# Mutating a minibinder against a helix-turn-helix domain-containing protein

Our target was a helix-turn-helix domain-containing protein, with this sequence: MDESKNCMPEMAFLTLHKAAVYLGISPNTLYVWRHRRQGPPSFQMGRRVMYRISALDEWVDRQEMADSRSNPALNPLNCKPLRRTS

The minibinder started out like this: QSAASVFRELMDAFGEILKEYRGEEYDEEDAEAMREFVRNMASEILRRSSSPSELRRRFLRLLEDFKDDYPIIRAFVRYIERQQ

Backbone model:
Amino acid sequence: MDESKNCMPEMAFLTLHKAAVYLGISPNTLYVWRHRRQGPPSFQMGRRVMYRISALDEWVDRQEMADSRSNPALNPLNCKPLRRTS
Amino acid sequence: QSAASVFRELMDAFGEILKEYRGEEYDEEDAEAMREFVRNMASEILRRSSSPSELRRRFLRLLEDFKDDYPIIRAFVRYIERQQ
Repeated sequence: MDESKNCMPEMAFLTLHKAAVYLGISPNTLYVWRHRRQGPPSFQMGRRVMYRISALDEWVDRQEMADSRSNPALNPLNCKPLRRTS
Repeated sequence: QSAASVFRELMDAFGEILKEYRGEEYDEEDAEAMREFVRNMASEILRRSSSPSELRRRFLRLLEDFKDDYPIIRAFVRYIERQQ
């Protein structure tokens, strides 16, 4: 019954390089984002910067929701004071 | 001593520091990514620097912004500071 939902142990965390691969971006971008407190949440485990996979997924969802091409409420053409895009 | 020579010396020194961090908490892919990050920062500073001392000063200042985020960069900052 639960064959597709019985996810076998997968790594819950990725190192910075692997997170960059997962997101399809360069490691440089993640180094800068972490410094600027931008991008997906991260933390240090020892000397490694780690990313929790679920946090990466949630962050991607938020980018999609924040993009005016994906969320009509954020379209600048709809955000004039006369239009009330709340 | 030229800015380009200082650049090469600093990159060689970072490479040595990276060797001390490999094998414990840095795999090869992360080490290479960090090396490229640091090299890219240094290259940009080099293109904008007219003297070796300007390169060292600007690069150190840039690295200090990152030292709290990356322990390997903190180690590199301390290395550079001890040369002064």

All the structures and binding outcomes here were predicted by computer, and none was measured in an experiment.

## Phe66Ser

Computationally, the binder carrying Phe66Ser bound less well than the starting design, which stayed the current lead. Phe66, in the binder's third helix, had rested against the target's His35. With serine, no reliable complex emerged. Presumably this small, polar side chain could not cover the histidine as a ring did.

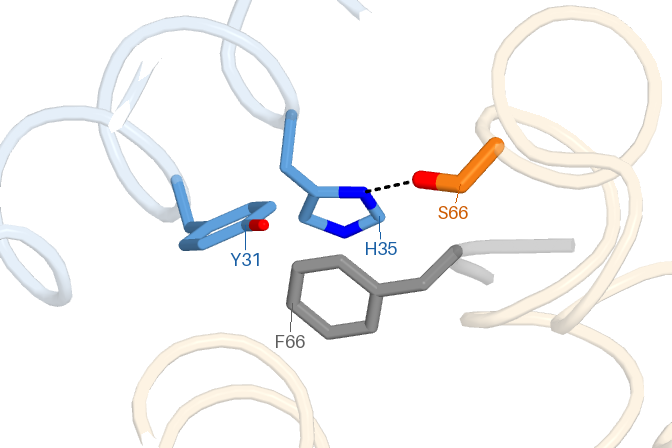
Phe66Ser, with the old side chain in gray, the new one in orange, and target residues Tyr31 and His35 in blue. The close-ups each come from a single predicted structure, whose polar contacts are dashed; a bond that most other predictions lack is treated as absent in the text.

## Phe37Arg

After Phe37Arg, predicted binding of the target deteriorated sharply, and the mutation was dropped. Phe37, in the binder's second helix, had lain against the target's Asn28 and Tyr31. The mutant could not be placed with any certainty, which suggested that a flexible, charged chain was a poor substitute for a flat, nonpolar face.

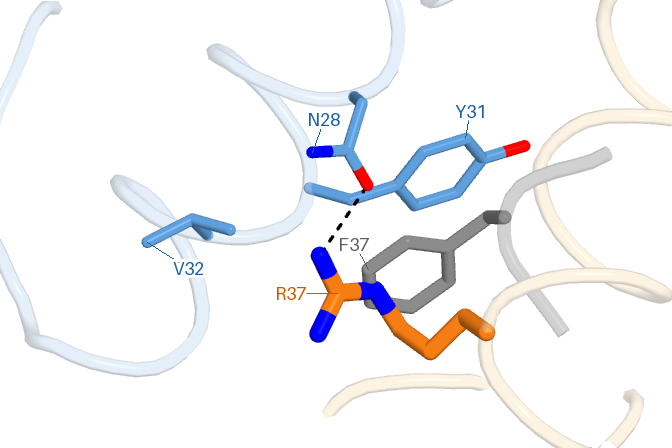
Phe37Arg beside target residues Asn28, Tyr31 and Val32.

## Glu29Met

The Glu29Met mutant's modelled binding paralleled that of the current lead, so glutamate stayed. From the second helix, Glu29 had touched the target's His17 and formed a salt bridge with its Lys18. Methionine kept the histidine contact and gave up the charge pair. Apparently that bridge contributed little, as often happens where water competes for the charges.

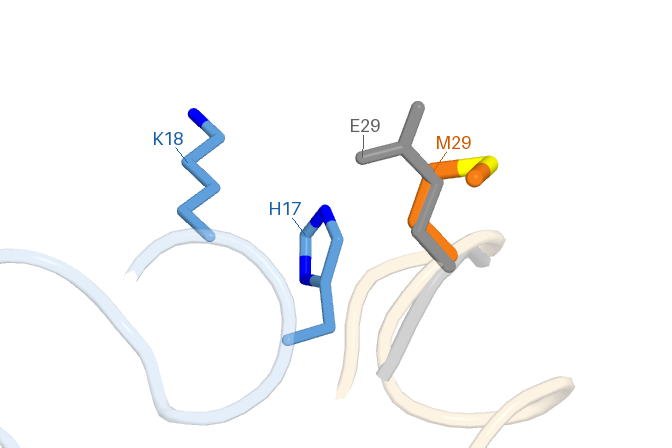
Glu29Met with the target's His17 and Lys18.

## Phe37Gln

In the calculations, the binder carrying Phe37Gln compared very unfavorably with the current lead and was set aside. The ring had packed against the target's Asn28 and Tyr31, and without it no dependable arrangement appeared. Glutamine is neutral, so arginine's charge was unlikely to be the whole story earlier. What the two mutants shared was the missing ring.

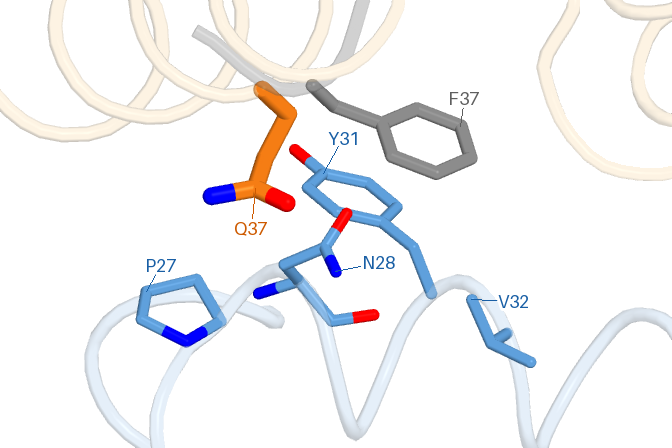
Phe37Gln among target residues Pro27, Asn28, Tyr31 and Val32.

## Phe66Tyr

With Phe66Tyr, computed binding of the target improved, and this mutant became the current lead. Tyrosine leaned on the target's His35 just as phenylalanine had. Taken with the serine result, that argued for an aromatic side chain here. The hydroxyl made no evident new hydrogen bond, though, so the contacts left the gain unexplained.

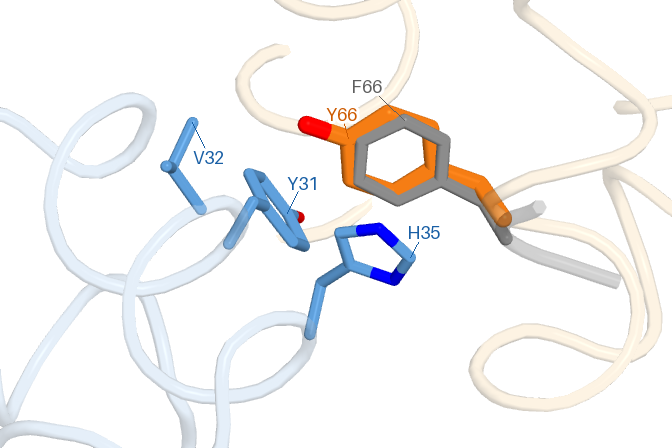
Phe66Tyr alongside the target's Tyr31, Val32 and His35.

## Asp27Ala, Ala33Ser and Asp69His

The mutant combining Asp27Ala, Ala33Ser and Asp69His greatly underperformed the current lead in predicted binding, and none of the three was kept. In the loop before the second helix, Ala27 lost the salt bridge to the target's Lys18 and only grazed its Arg48. Within that helix, Ser33 traded packing on the target's His17 for a hydrogen bond, still touched its Pro27, and also met its Tyr31.

In the third helix, His69 lost aspartate's hydrogen bond to the target's His35, while still lying against it. It kept a backbone hydrogen bond to the target's Gln44 and added one to its Arg34. Removing two acids near a positively charged surface may have been costly, but we could not separate the effects.

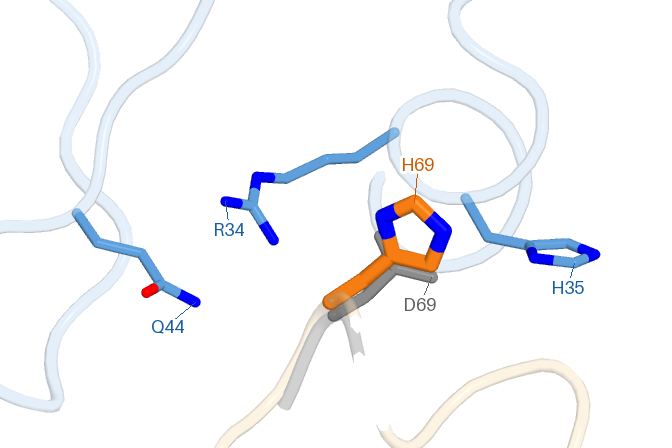
Asp69His with target residues Arg34, His35 and Gln44.

## Tyr70Val

The binder carrying Tyr70Val was predicted to bind far less well than the current lead, so tyrosine remained. From the loop after the third helix, Tyr70 had nestled against the target's Tyr31, Arg34 and Val49 and hydrogen-bonded to the backbone of that Tyr31. Valine yielded no convincing complex, probably because it lacked both the reach and the hydroxyl.

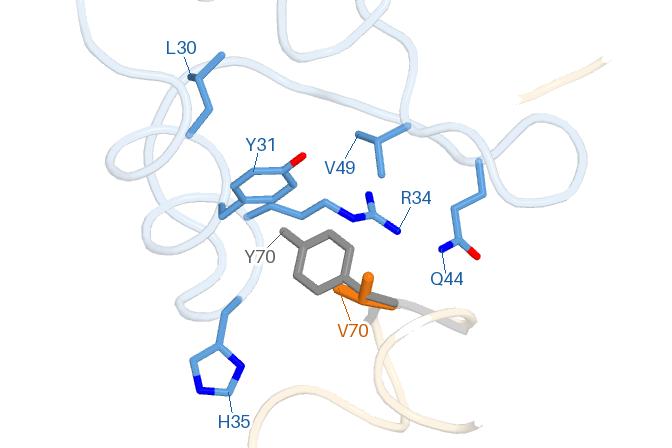
Tyr70Val superimposed on the earlier design's pose, with target residues including Tyr31, Arg34 and Val49.

## Asp30Asn

Following Asp30Asn, modelled binding fell steeply, and the current lead stood. Asp30, in the second helix, had packed against the target's Thr15 and hydrogen-bonded to it and to the backbone of the target's His17. Asparagine has nearly the same shape, yet the binder's placement became uncertain. The site seemed to need a carboxylate, a stronger hydrogen bond acceptor than an amide.

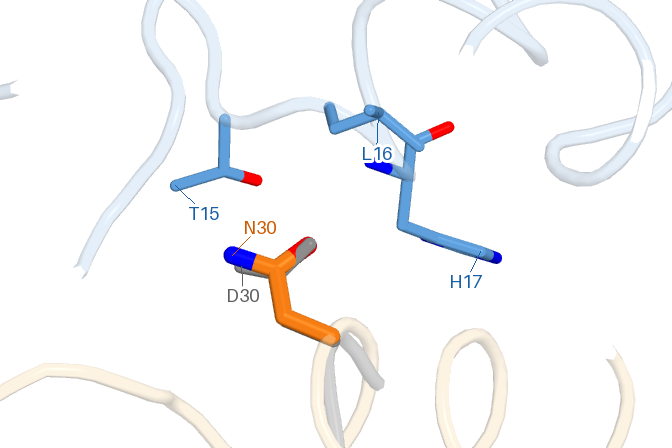
Asp30Asn laid over the earlier design's pose, beside the target's Thr15, Leu16 and His17.

## Tyr70Phe

The Tyr70Phe mutant's computed binding fell short of the current lead's, and it was not retained. The ring still sat against the target's Tyr31, Arg34 and Val49, but the hydrogen bond to the Tyr31 backbone disappeared. Next door, the binder's Asp69 stopped packing against the target's His35, and its backbone hydrogen bond moved from the target's Gln44 to Arg34. The setback was milder than with valine, suggesting that ring and hydroxyl each contributed.

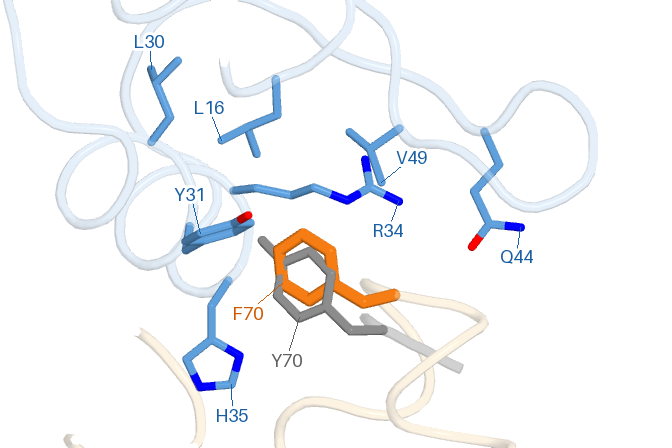
Tyr70Phe amid target residues including Tyr31, Arg34, His35, Gln44 and Val49.

## Tyr21Phe, Glu25Asp and Asp30Glu

Computationally, the binder carrying Tyr21Phe, Glu25Asp and Asp30Glu bound more favorably than the current lead and replaced it, with Tyr66 carried along. In the first helix, Phe21 lay against the target's Arg47 as tyrosine had. In the following loop, Asp25 preserved the packing and salt bridge with that arginine, but lost backbone hydrogen bonds involving it and the target's Arg48.

Glu30 kept the hydrogen bonds to the target's Thr15 and His17 backbone, while its packing shifted from Thr15 to the target's Leu16 and His17. Elsewhere, the binder's Asp69 gained a backbone hydrogen bond to the target's Arg34. The longer acid at position 30 may have fitted more snugly, but no mutant tested it alone.

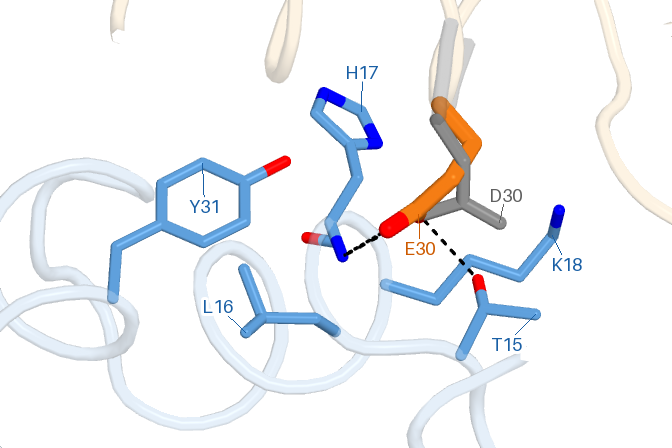
Asp30Glu with the target's Thr15, Leu16, His17, Lys18 and Tyr31.

## Asp27Glu

After Asp27Glu, predicted binding remained comparable, and the current lead kept its aspartate. Either acid formed the salt bridge with the target's Lys18. A loop facing a flexible lysine could plausibly absorb the extra length.

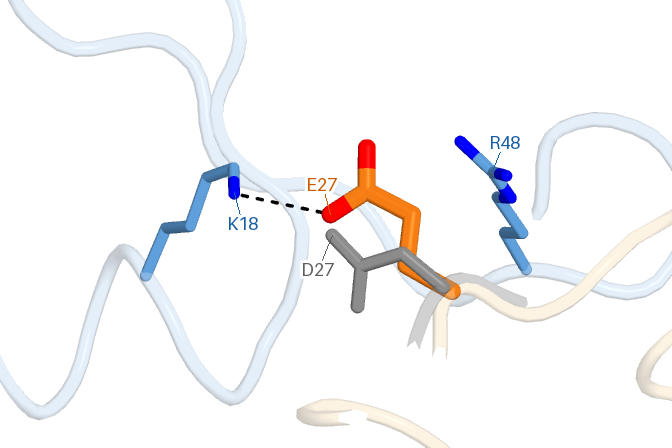
Asp27Glu near target residues Lys18 and Arg48.

## Phe21Asp, Glu24Asp and Pro71Thr

The mutant with Phe21Asp, Glu24Asp and Pro71Thr trailed far behind the current lead in modelled binding and was discarded. Beforehand, Phe21 had rested on the target's Arg47, and Glu24, in the loop, had just brushed its Arg48. Pro71, opening the fourth helix, had touched the target's Gln44 and Arg47. Afterward, we had no trustworthy complex to inspect. Lost nonpolar packing around Arg47 was one possible cause, but no single mutation could be blamed.

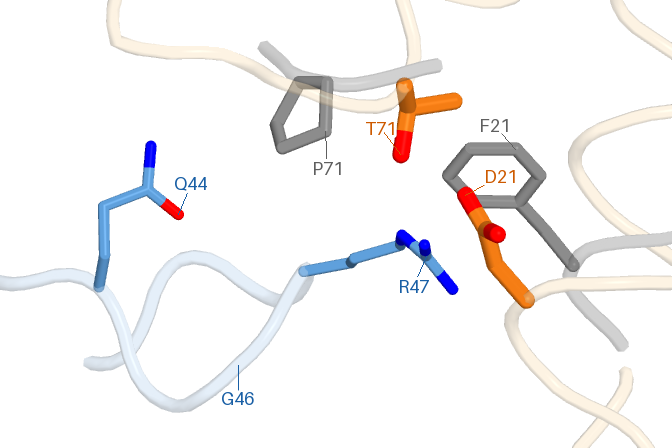
Pro71Thr and Phe21Asp with the target's Gln44, Gly46 and Arg47.

## Phe21Arg, Glu24Asn and Phe37Leu

By prediction, the binder carrying Phe21Arg, Glu24Asn and Phe37Leu bound much less favorably than the current lead, which was unchanged. The original residues had met the target at Arg47, faintly at Arg48, and at Asn28 and Tyr31, respectively. The mutant found no well-defined position. Its Arg21 might have repelled the target's Arg47, but the ring at position 37 had also gone.

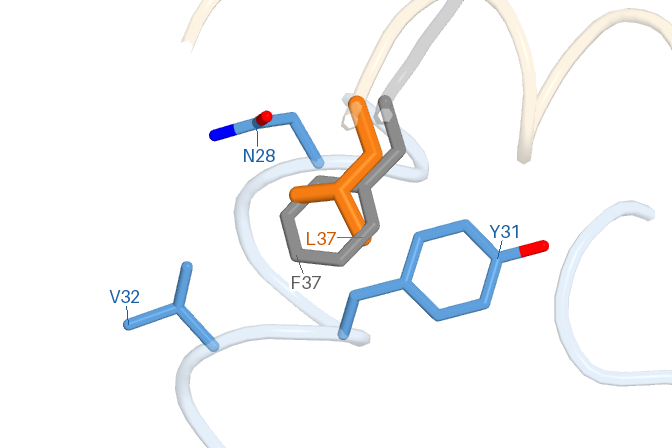
Phe37Leu in the triple mutant, with target residues Asn28, Tyr31 and Val32.

## Phe37Leu

With Phe37Leu alone, computed binding deteriorated severely, so phenylalanine stayed. No credible interface replaced the ring's contacts with the target's Asn28 and Tyr31. This mutation could therefore have accounted for the preceding loss, although that did not clear its two companions. Being hydrophobic was apparently not enough here, and the broad aromatic shape seemed to matter.

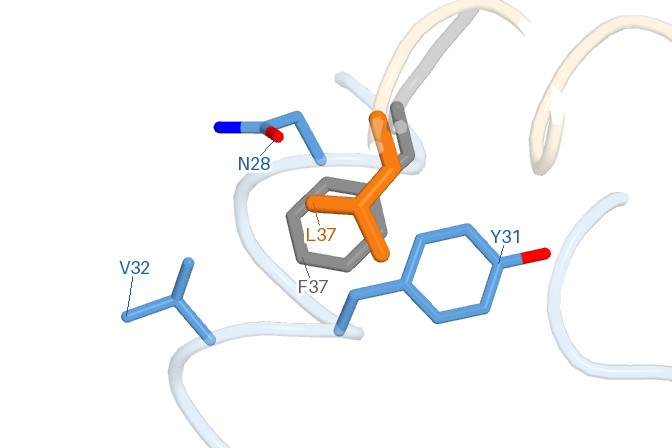
Phe37Leu on its own, beside the target's Asn28, Tyr31 and Val32.

## Glu30Leu

The Glu30Leu mutant's predicted binding lagged far behind the current lead's, and glutamate was kept. Glu30 had hydrogen-bonded to the target's Thr15 and the backbone of its His17, while resting against its Leu16 and His17. Leucine's side chain cannot make those bonds, and the complex became ill-defined. Like asparagine earlier, this pointed to a need for the carboxylate.

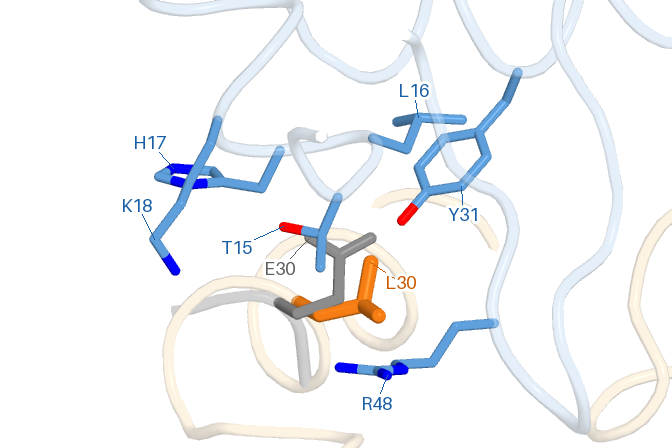
Glu30Leu overlaid on the earlier design's pose, with target residues including Thr15, Leu16 and His17.

## Pro71Ala

Computationally, the binder carrying Pro71Ala bound better than the current lead and took its place. Proline had touched the target's Gln44 and Arg47, whereas alanine touched only Arg47, so the contacts offered no explanation. Perhaps removing proline's constraint let the adjacent loop, which carried Tyr70, settle more comfortably.

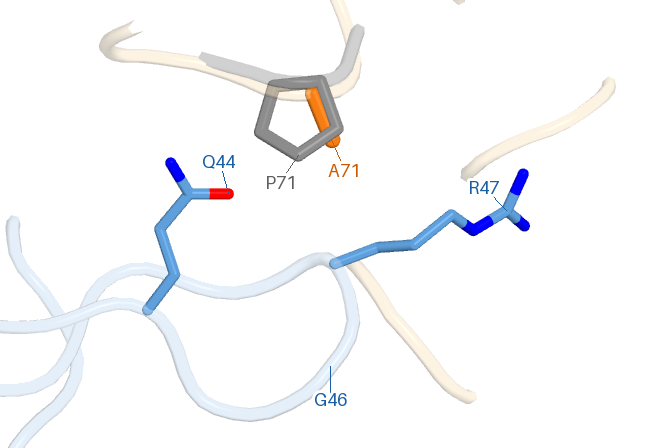
Pro71Ala with target residues Gln44, Gly46 and Arg47.

## Asp69Asn

After Asp69Asn, modelled binding dropped sharply, and the current lead stayed. Asp69 had leaned on the target's His35 and hydrogen-bonded to it, while its own backbone bonded to the target's Arg34 and Gln44. The asparagine mutant could not be reliably positioned. Since the shape hardly changed, the lost carboxylate was the likely cause, consistent with the earlier mutant containing Asp69His.

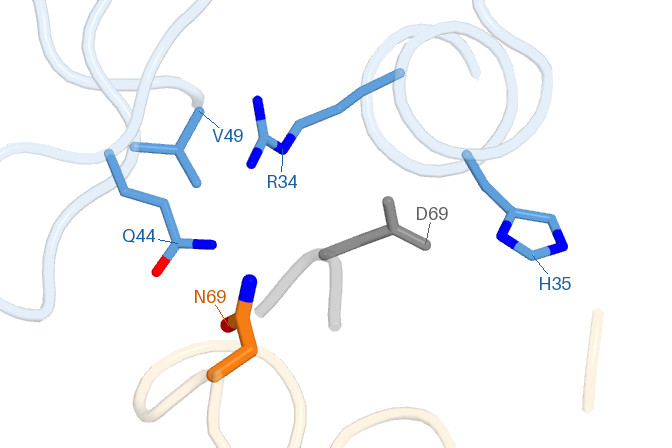
Asp69Asn placed on the earlier design's pose, with the target's Arg34, His35, Gln44 and Val49.

## What the predictions favored

The best design overall carried Tyr21Phe, Glu25Asp, Asp30Glu, Phe66Tyr and Pro71Ala. It was predicted to bind far better than the starting design, through a confidently modelled interface.

Its sequence was: QSAASVFRELMDAFGEILKEFRGEDYDEEEAEAMREFVRNMASEILRRSSSPSELRRRFLRLLEDYKDDYAIIRAFVRYIERQQ

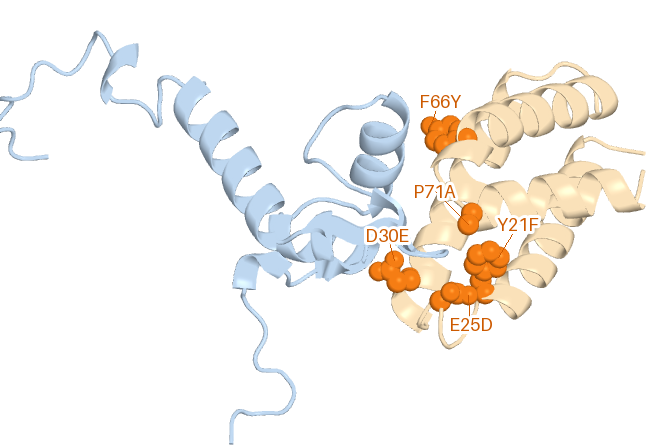
The whole final complex, with the target in pale blue, the binder in pale orange, and side chains that differ from the start as orange spheres.

At the center of the interface, the predictions favored aromatic binder residues: Phe37 against the target's Asn28, Tyr31 and Val32, Tyr66 against its His35, and Tyr70 offering both a ring and a hydroxyl to its Tyr31. On either side they favored acids, with position 30 hydrogen-bonding to the target's Thr15 and the backbone of its His17, and Asp69 to its His35. Around the target's Arg47, alanine was preferred to proline at binder position 71, while Phe21 and Asp25 were supported only as a group with Glu30.

Facing the target's Lys18 there was more latitude, as binder position 27 accepted either acid and position 29 tolerated methionine. The changes to avoid, by these predictions, were removing the ring at 37, 66 or 70, dropping the hydroxyl at 70, and neutralizing the acid at 30 or 69, even with an amide of almost identical shape.